Designing a binder for a DUF1428 domain-containing protein

The target is a DUF1428 domain-containing protein from a Gammaproteobacteria bacterium. The chosen site poses a mixed problem: methionines, a tryptophan and other greasy side chains sit on a helix and nearby loops, while an acid, a threonine and several glutamines lie close by. A binder must cover the greasy part without leaving the polar part unsatisfied. The structures and binding effects here are all computed, and only experiments could confirm them.

Target sequence: MNYIDCFIVPIPAARLDDYRDMAALARKVWLDHGALDYQEYLADDVPDGQVTSLPMSVRLEDGEIIGIGIVHYTSREHRDKVMQAVMADERMTQCMQPETLPFDGQRMIWGGFSPLTGIGD

Starting binder, 65 residues: MTLRELYKSAKFRSKLVKKLAKKLEEKGLLSRLLNGVFIMQDAYKNGIIDEFKTPDEFVDWVVSQ

Modelled complex:
Amino acid sequence: MNYIDCFIVPIPAARLDDYRDMAALARKVWLDHGALDYQEYLADDVPDGQVTSLPMSVRLEDGEIIGIGIVHYTSREHRDKVMQAVMADERMTQCMQPETLPFDGQRMIWGGFSPLTGIGD
Amino acid sequence: MTLRELYKSAKFRSKLVKKLAKKLEEKGLLSRLLNGVFIMQDAYKNGIIDEFKTPDEFVDWVVSQ
Repeated sequence: MNYIDCFIVPIPAARLDDYRDMAALARKVWLDHGALDYQEYLADDVPDGQVTSLPMSVRLEDGEIIGIGIVHYTSREHRDKVMQAVMADERMTQCMQPETLPFDGQRMIWGGFSPLTGIGD
Repeated sequence: MTLRELYKSAKFRSKLVKKLAKKLEEKGLLSRLLNGVFIMQDAYKNGIIDEFKTPDEFVDWVVSQ
């Protein structure tokens, strides 16, 4: 069963090319450390909402778009090991510096999710 | 060498992240690892890192946030 991380990122549209370069590096680092898959998605039809919304969740600013990253692992235990290795990888500690990060890291949100079984899986 | 000077090295940042991960795991808070990494980055940028003498002292502060 796949365990996942989901990242919701407020990406400055003006920095999208930089974000793409960082995401390509991040994908390589996660896969090198054994993640099953790594995918990135950009907002196409994301409502602003009234009570809550994806834009509200990251305090989206003018000129930003929502990106979503999804990483697959075999289990929670596998994910915890991969995440530790990825965050300690020098390629990641370099690209996550404030001077190079193409988005506000403080407003990114994320979490791990287990599969919801029994729905026809 | 000060923590600020050491923090400029990707290798040293890697050691700090490993130390942070270990301390968070011991507390059952490993899910907060990425947040802790950003807290370290902010502390470097805003000068809070200068208040600490050792990696352990700095990482303990990060864990407490």

The binder meets the site with helices 2 and 3. On helix 2, R13 and S14 hydrogen-bond to the target around T93 and A88, and V17 packs on M87 and A88. On helix 3, L33, L34 and F38 cover the methionine-rich surface, Q41 rests on P98, and D42 reaches Q106. Each candidate below changes the best design so far.

1. Say we engineer K11Y into helix 2 of the binder. Gain, loss, or no real change in predicted binding? No real change, so K11 stays. The lysine only grazes the target's E90, whereas the tyrosine packs against it. An aromatic ring offers surface but no positive charge to set against the acid, which may be why the extra contact earns nothing.

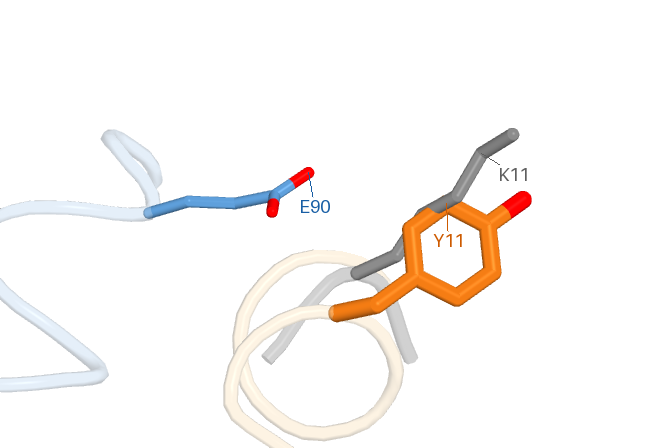
Close-up of K11Y, with the old side chain in gray, the new one in orange and the target's E90 in blue. Here and below, any dashes link polar atoms that lie close in one sampled model; a bond that most other predictions lack is treated as absent in the text.

2. Relative to the best design so far, is the variant with both Y7S (helix 1) and L33Q (helix 3) a tighter or a looser predicted binder? Looser, and it is set aside. Y7 loses its slight touch on the target's Q97. Q33 still packs on Q84 and M87, and S14 gains a hydrogen bond to T93. A polar amide against M87 is a plausible cost, but the pair cannot tell us which mutation does the harm.

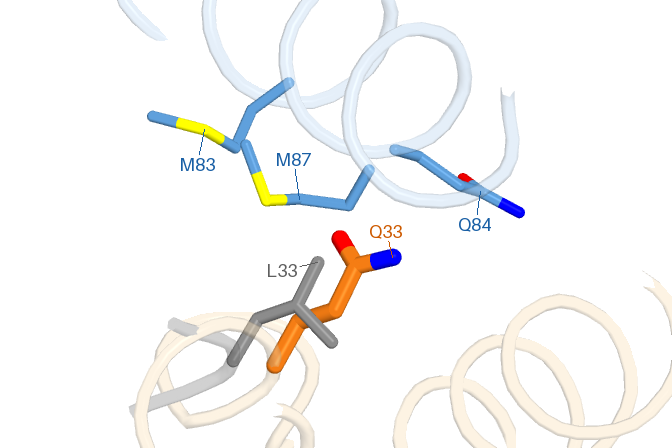
Close-up of L33Q beside the target's M83, Q84 and M87.

3. Does S14Y, on helix 2, cost us anything in predicted binding? Yes, a great deal, and S14 is retained. The serine's side chain hydrogen-bonds to the backbone of the target's A88. With tyrosine, the model no longer settles on a dependable complex, so there are no new contacts to read. The likely problem is size: a large ring replaces a very small side chain.

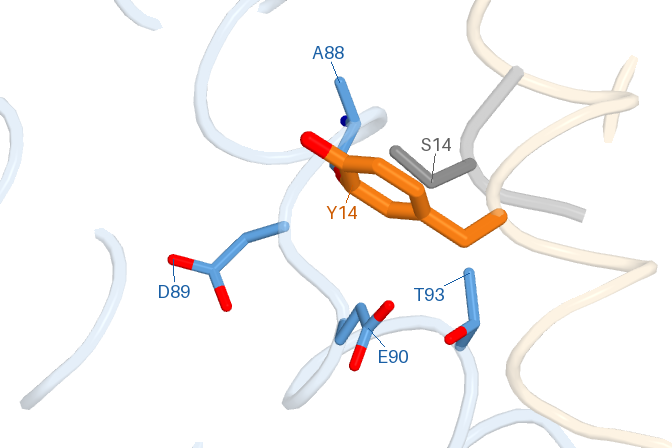
Close-up of S14Y with the target's A88, D89, E90 and T93.

4. Suppose the candidate carries R13H on helix 2 and N35T on helix 3. Gain, loss, or no real change in predicted binding? Loss, and neither mutation is kept. R13 hydrogen-bonds to the target's T93 backbone, Q94 and Q97; H13 keeps only packing on T93. Position 35 merely brushes W110 before and after. New contacts from Y44 to E99 and K45 to P98 do not rescue the design. The shorter histidine probably reaches less well, though the test does not separate the two changes.

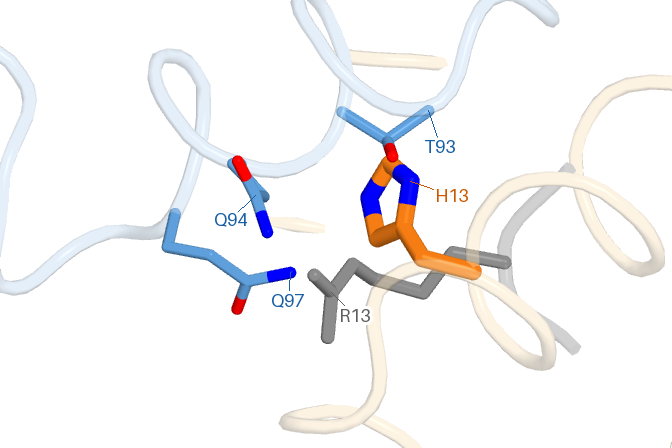
Close-up of R13H with the target's T93, Q94 and Q97.

5. Is the L34Q variant, changed in the middle of helix 3, a tighter or a looser predicted binder than the best design so far? Looser, so L34 remains. The leucine packs on the target's F7, M87, M108 and W110; the glutamine touches only M83 and W110. S14 gains a hydrogen bond to T93 and K45 packs on P98, but the outcome is still worse. A polar amide is probably a poor match for so greasy a surface.

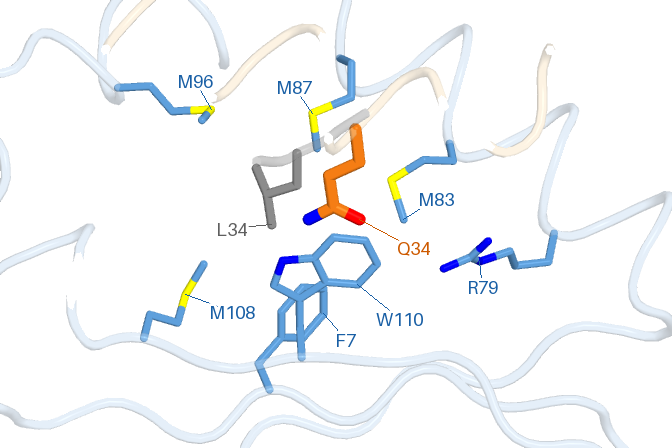
Close-up of L34Q with the target's F7, R79, M83, M87, M96, M108 and W110.

6. Does D42T, on helix 3, cost us anything in predicted binding? No cost; binding holds, though without a gain, and D42 stays. The aspartate hydrogen-bonds to the target's Q106 and packs on it, while the threonine scarcely meets it. This polar contact therefore seems to contribute little to the prediction.

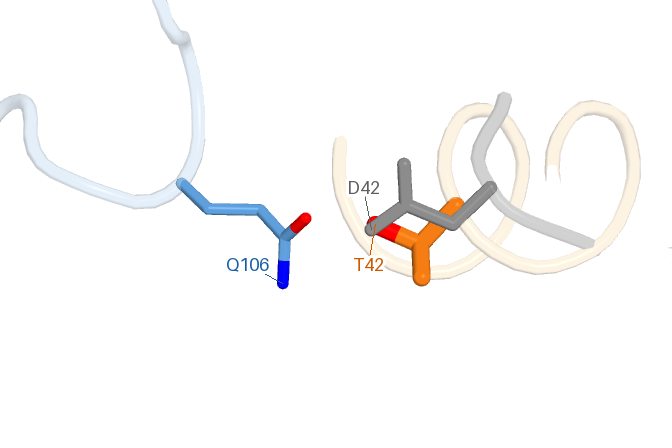
Close-up of D42T beside the target's Q106.

7. Say we engineer S14M into helix 2. Gain, loss, or no real change in predicted binding? Loss, and a large one, so the serine stays. Its hydrogen bond to the backbone of the target's A88 has no equivalent in methionine, and the modelled complex again becomes unreliable. Methionine is flexible and greasy where tyrosine is rigid and aromatic, yet both are much larger than serine, which again points to size.

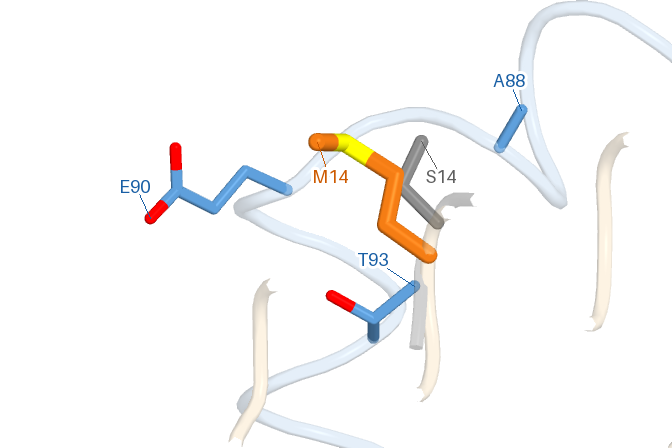
Close-up of S14M with the target's A88, E90 and T93.

8. Relative to the best design so far, is the Q41M variant, changed on helix 3, a tighter or a looser predicted binder? Tighter, and M41 is carried forward. The glutamine packs on the target's P98 alone; the methionine covers M96, Q97 and P98, and K45 now packs on P98 too. A greasy side chain probably suits this largely nonpolar spot better than an amide.

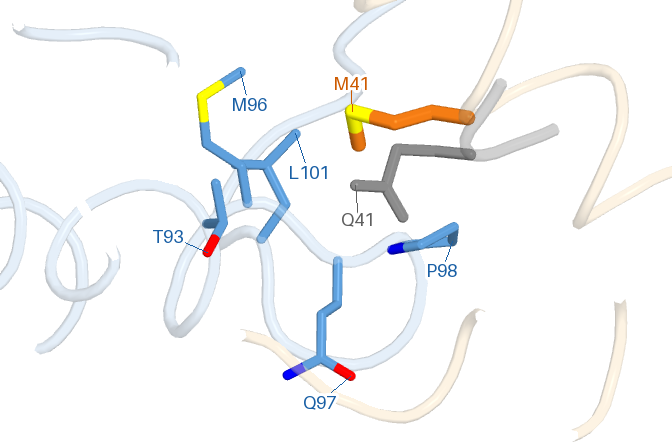
Close-up of Q41M with the target's T93, M96, Q97, P98 and L101.

9. Does combining V17W on helix 2 with D42N on helix 3 cost us anything in predicted binding? Yes, heavily, and both are dropped. W17 touches more of the target, reaching M87, M92, T93 and M96, but leaves A88. N42 packs on Q106 without the aspartate's hydrogen bond. Elsewhere, A21 and L33 lose Q84, and R13 trades Q97 for P98. The larger contact list does not explain the loss; tryptophan's bulk may disturb the fit, but the two mutations are not separated.

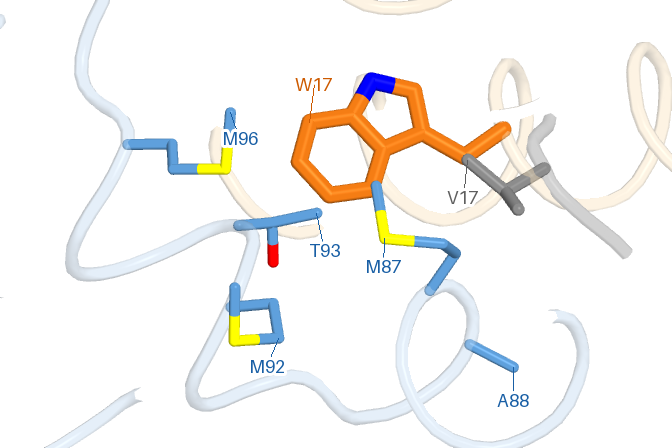
Close-up of V17W with the target's M87, A88, M92, T93 and M96.

10. Say we engineer L34I into helix 3. Gain, loss, or no real change in predicted binding? Gain, and I34 joins M41 in the best design so far. The leucine packs on the target's F7, M87 and W110; the isoleucine gives up F7, takes up M83 and keeps the other two. S14 gains a hydrogen bond to T93 and L30 packs on D80 and Q84, while F38 leaves W110. Both side chains are greasy and equal in size, so the difference probably lies in shape.

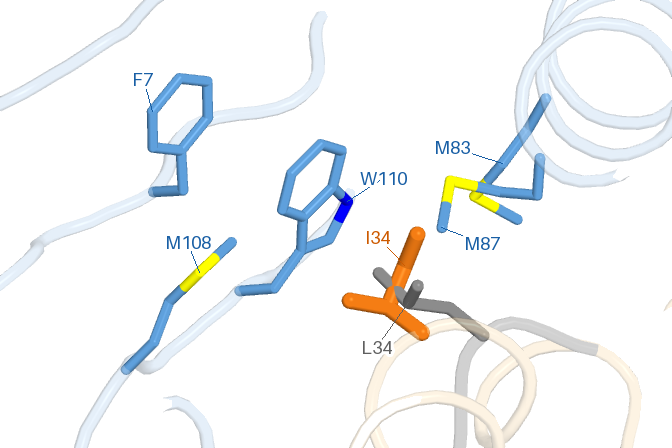
Close-up of L34I with the target's F7, M83, M87, M108 and W110.

11. Is the variant with R13F on helix 2 and F38W on helix 3 a tighter or a looser predicted binder than the best design so far? Looser, by a wide margin, and R13 and F38 both stay. F13 still packs on the target's T93 but cannot replace arginine's hydrogen bond to that residue's backbone. W38 keeps M96 and M108 and loses L101, F103 and G105. New hydrogen bonds from Y7 to Q97 and Y44 to E99 do not compensate. Either mutation could be responsible.

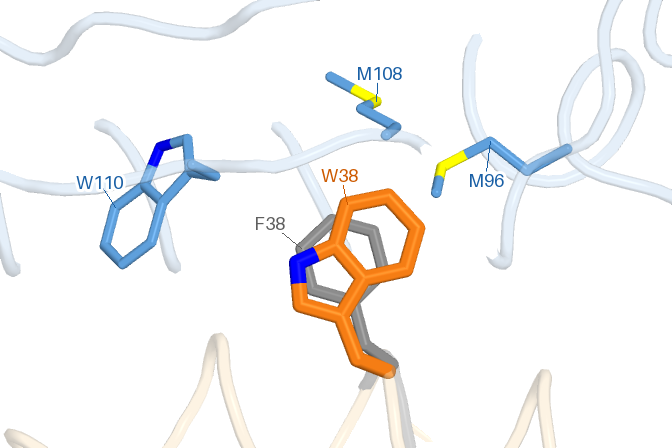
Close-up of F38W, the old binder laid onto the new pose, with the target's M96, M108 and W110.

12. Does K45R, near the end of helix 3, cost us anything in predicted binding? No cost; binding holds, but nothing is gained and K45 is kept. The lysine packs on the target's P98. The arginine does the same and adds a hydrogen bond to the P98 backbone, while A10 packs on T93. Both side chains are long and positively charged, which may be why they perform alike.

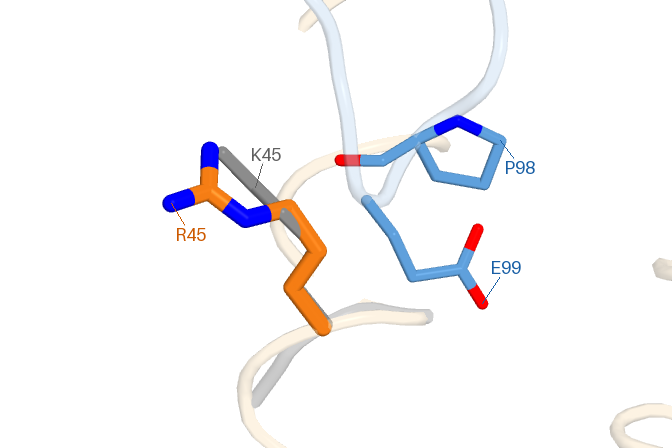
Close-up of K45R with the target's P98 and E99.

13. Say we engineer K11H on helix 2 together with M41L on helix 3. Gain, loss, or no real change in predicted binding? Gain, and both are carried forward. H11 keeps the packing on the target's E90 and adds a hydrogen bond to it. L41 holds M96 and P98 but releases Q97 and L101. F38 gains a backbone hydrogen bond to Q106, while S14 loses one to T93 and D42 loses one to Q106. The new polar contact with E90 is a reasonable source of the gain, but the mutations were not tested apart.

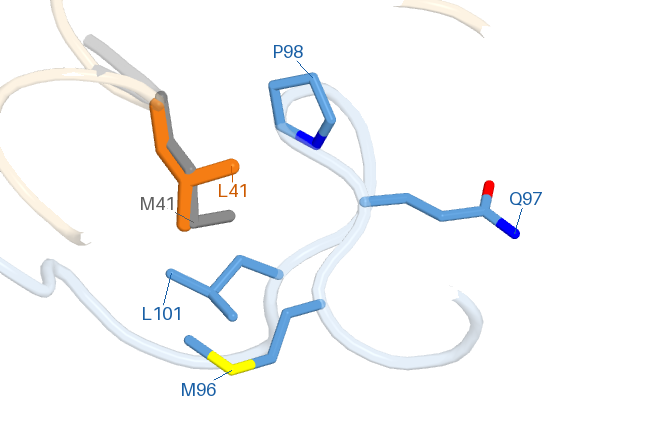
Close-up of M41L with the target's M96, Q97, P98 and L101.

14. Relative to the best design so far, is the L33M variant, changed on helix 3, a tighter or a looser predicted binder? Neither; the two are about level, and L33 stays. The leucine packs on the target's M83 and Q84, and the methionine adds M87. Both are greasy and similar in size, so the swap is probably a mild one.

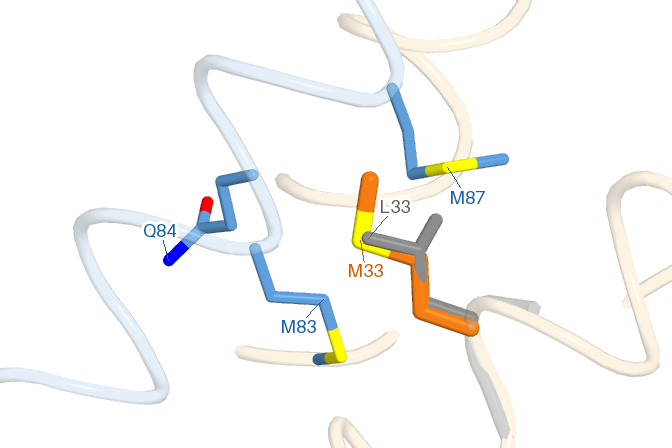
Close-up of L33M with the target's M83, Q84 and M87.

15. Does R13H, this time alone on helix 2, cost us anything in predicted binding? Yes, a large amount, so the arginine stays. H13 still packs on and hydrogen-bonds to the target's T93, but arginine's bond to the T93 backbone is gone. A10 also loses its backbone hydrogen bond to T93, H11 no longer packs on E90, and F38 leaves L101. Arginine's greater length probably matters here.

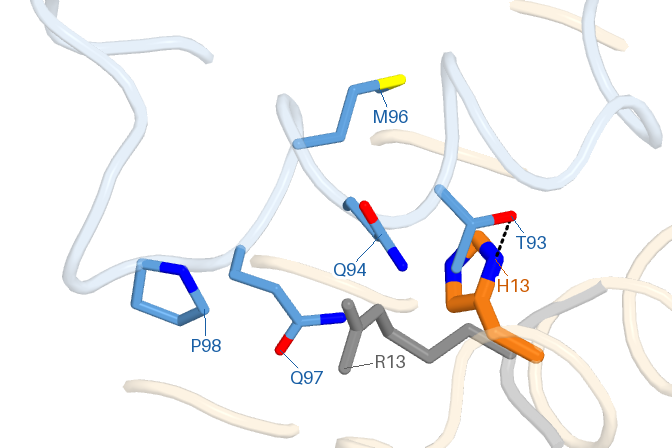
Close-up of R13H with the target's T93, Q94, M96, Q97 and P98.

16. Say we engineer I34K into helix 3. Gain, loss, or no real change in predicted binding? Loss, and a severe one; I34 remains. The isoleucine packs on the target's M83, M87 and W110. With lysine, the model finds no trustworthy complex. A positive charge is probably costly among such nonpolar neighbours.

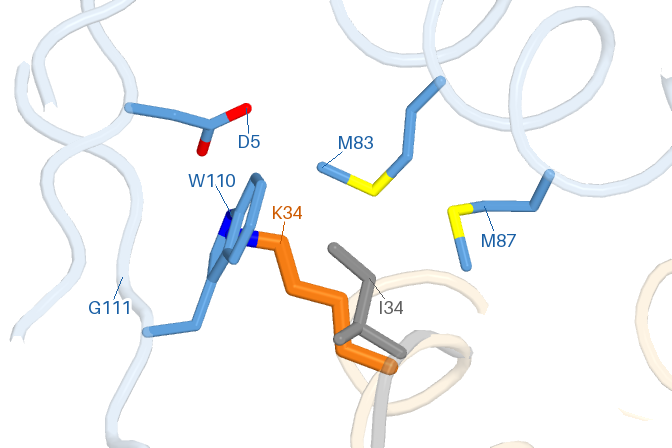
Close-up of I34K, laid onto the earlier design's pose, with the target's D5, M83, M87, W110 and G111.

17. Is the F38D variant, changed on helix 3, a tighter or a looser predicted binder than the best design so far? Far looser, and F38 is kept. The phenylalanine packs on the target's M96, L101, F103, G105 and M108, and its backbone hydrogen-bonds to Q106. With aspartate, the modelled arrangement cannot be relied on. A small, charged side chain is a poor substitute for a ring on a greasy surface.

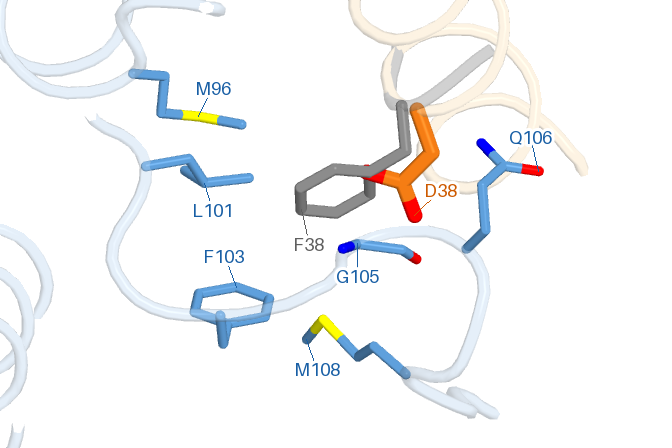
Close-up of F38D, laid onto the earlier design's pose, with the target's M96, L101, F103, G105, Q106 and M108.

18. Does V17E, on helix 2, cost us anything in predicted binding? Yes, very much, and V17 stays. The valine packs on the target's M87 and A88; the glutamate only skims M87 and T93. S14 now packs on T93, but H11 loses its packing on E90 and R13 its packing on T93. Negative charge probably fits badly against M87 and A88.

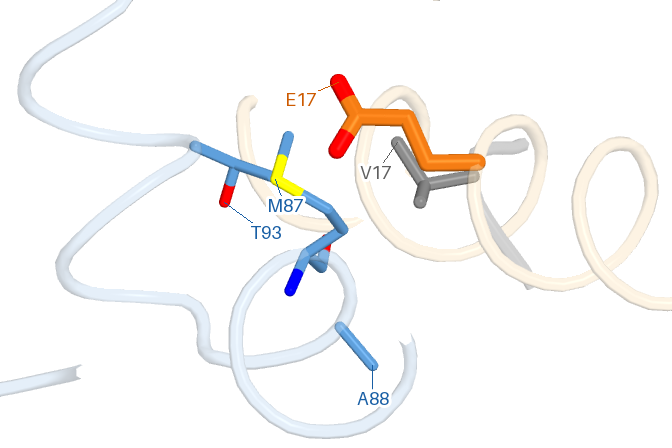
Close-up of V17E with the target's M87, A88 and T93.

The best design overall is therefore the one from candidate 13. It differs from the start by K11H, L34I and Q41L, and is predicted to bind far better.

Final binder: MTLRELYKSAHFRSKLVKKLAKKLEEKGLLSRLINGVFIMLDAYKNGIIDEFKTPDEFVDWVVSQ

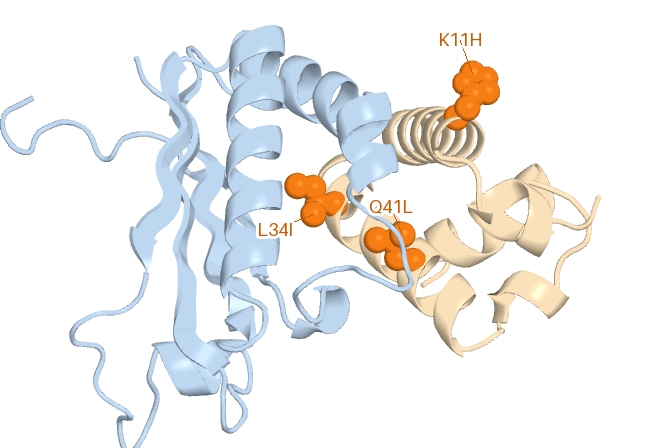
The whole final complex, target pale blue and binder pale orange, with the side chains that differ from the start as orange spheres.

What does this target want from a binder? The predictions favor a greasy strip along helix 3. Position 34 should be nonpolar, with isoleucine ahead of leucine; glutamine is worse and lysine far worse. Position 38 wants phenylalanine: aspartate alone is ruinous, while tryptophan failed only alongside R13F. Position 41 gains from methionine over glutamine, and leucine also works there, though its own share of the later gain is unknown. Position 33 accepts leucine or methionine.

Helix 2 asks for more precision. Keep serine at 14, since both larger replacements failed badly. Keep arginine at 13, where histidine alone costs a great deal. Keep a small, nonpolar valine at 17; glutamate is poor there, and tryptophan failed in company with D42N. Histidine at 11 is a promising partner for the target's E90, but its benefit was never isolated.

Positions 42 and 45 look more forgiving, as D42T and K45R change little. Above all, the predictions warn against charge facing the target's methionines, and against judging a mutation by its number of contacts alone.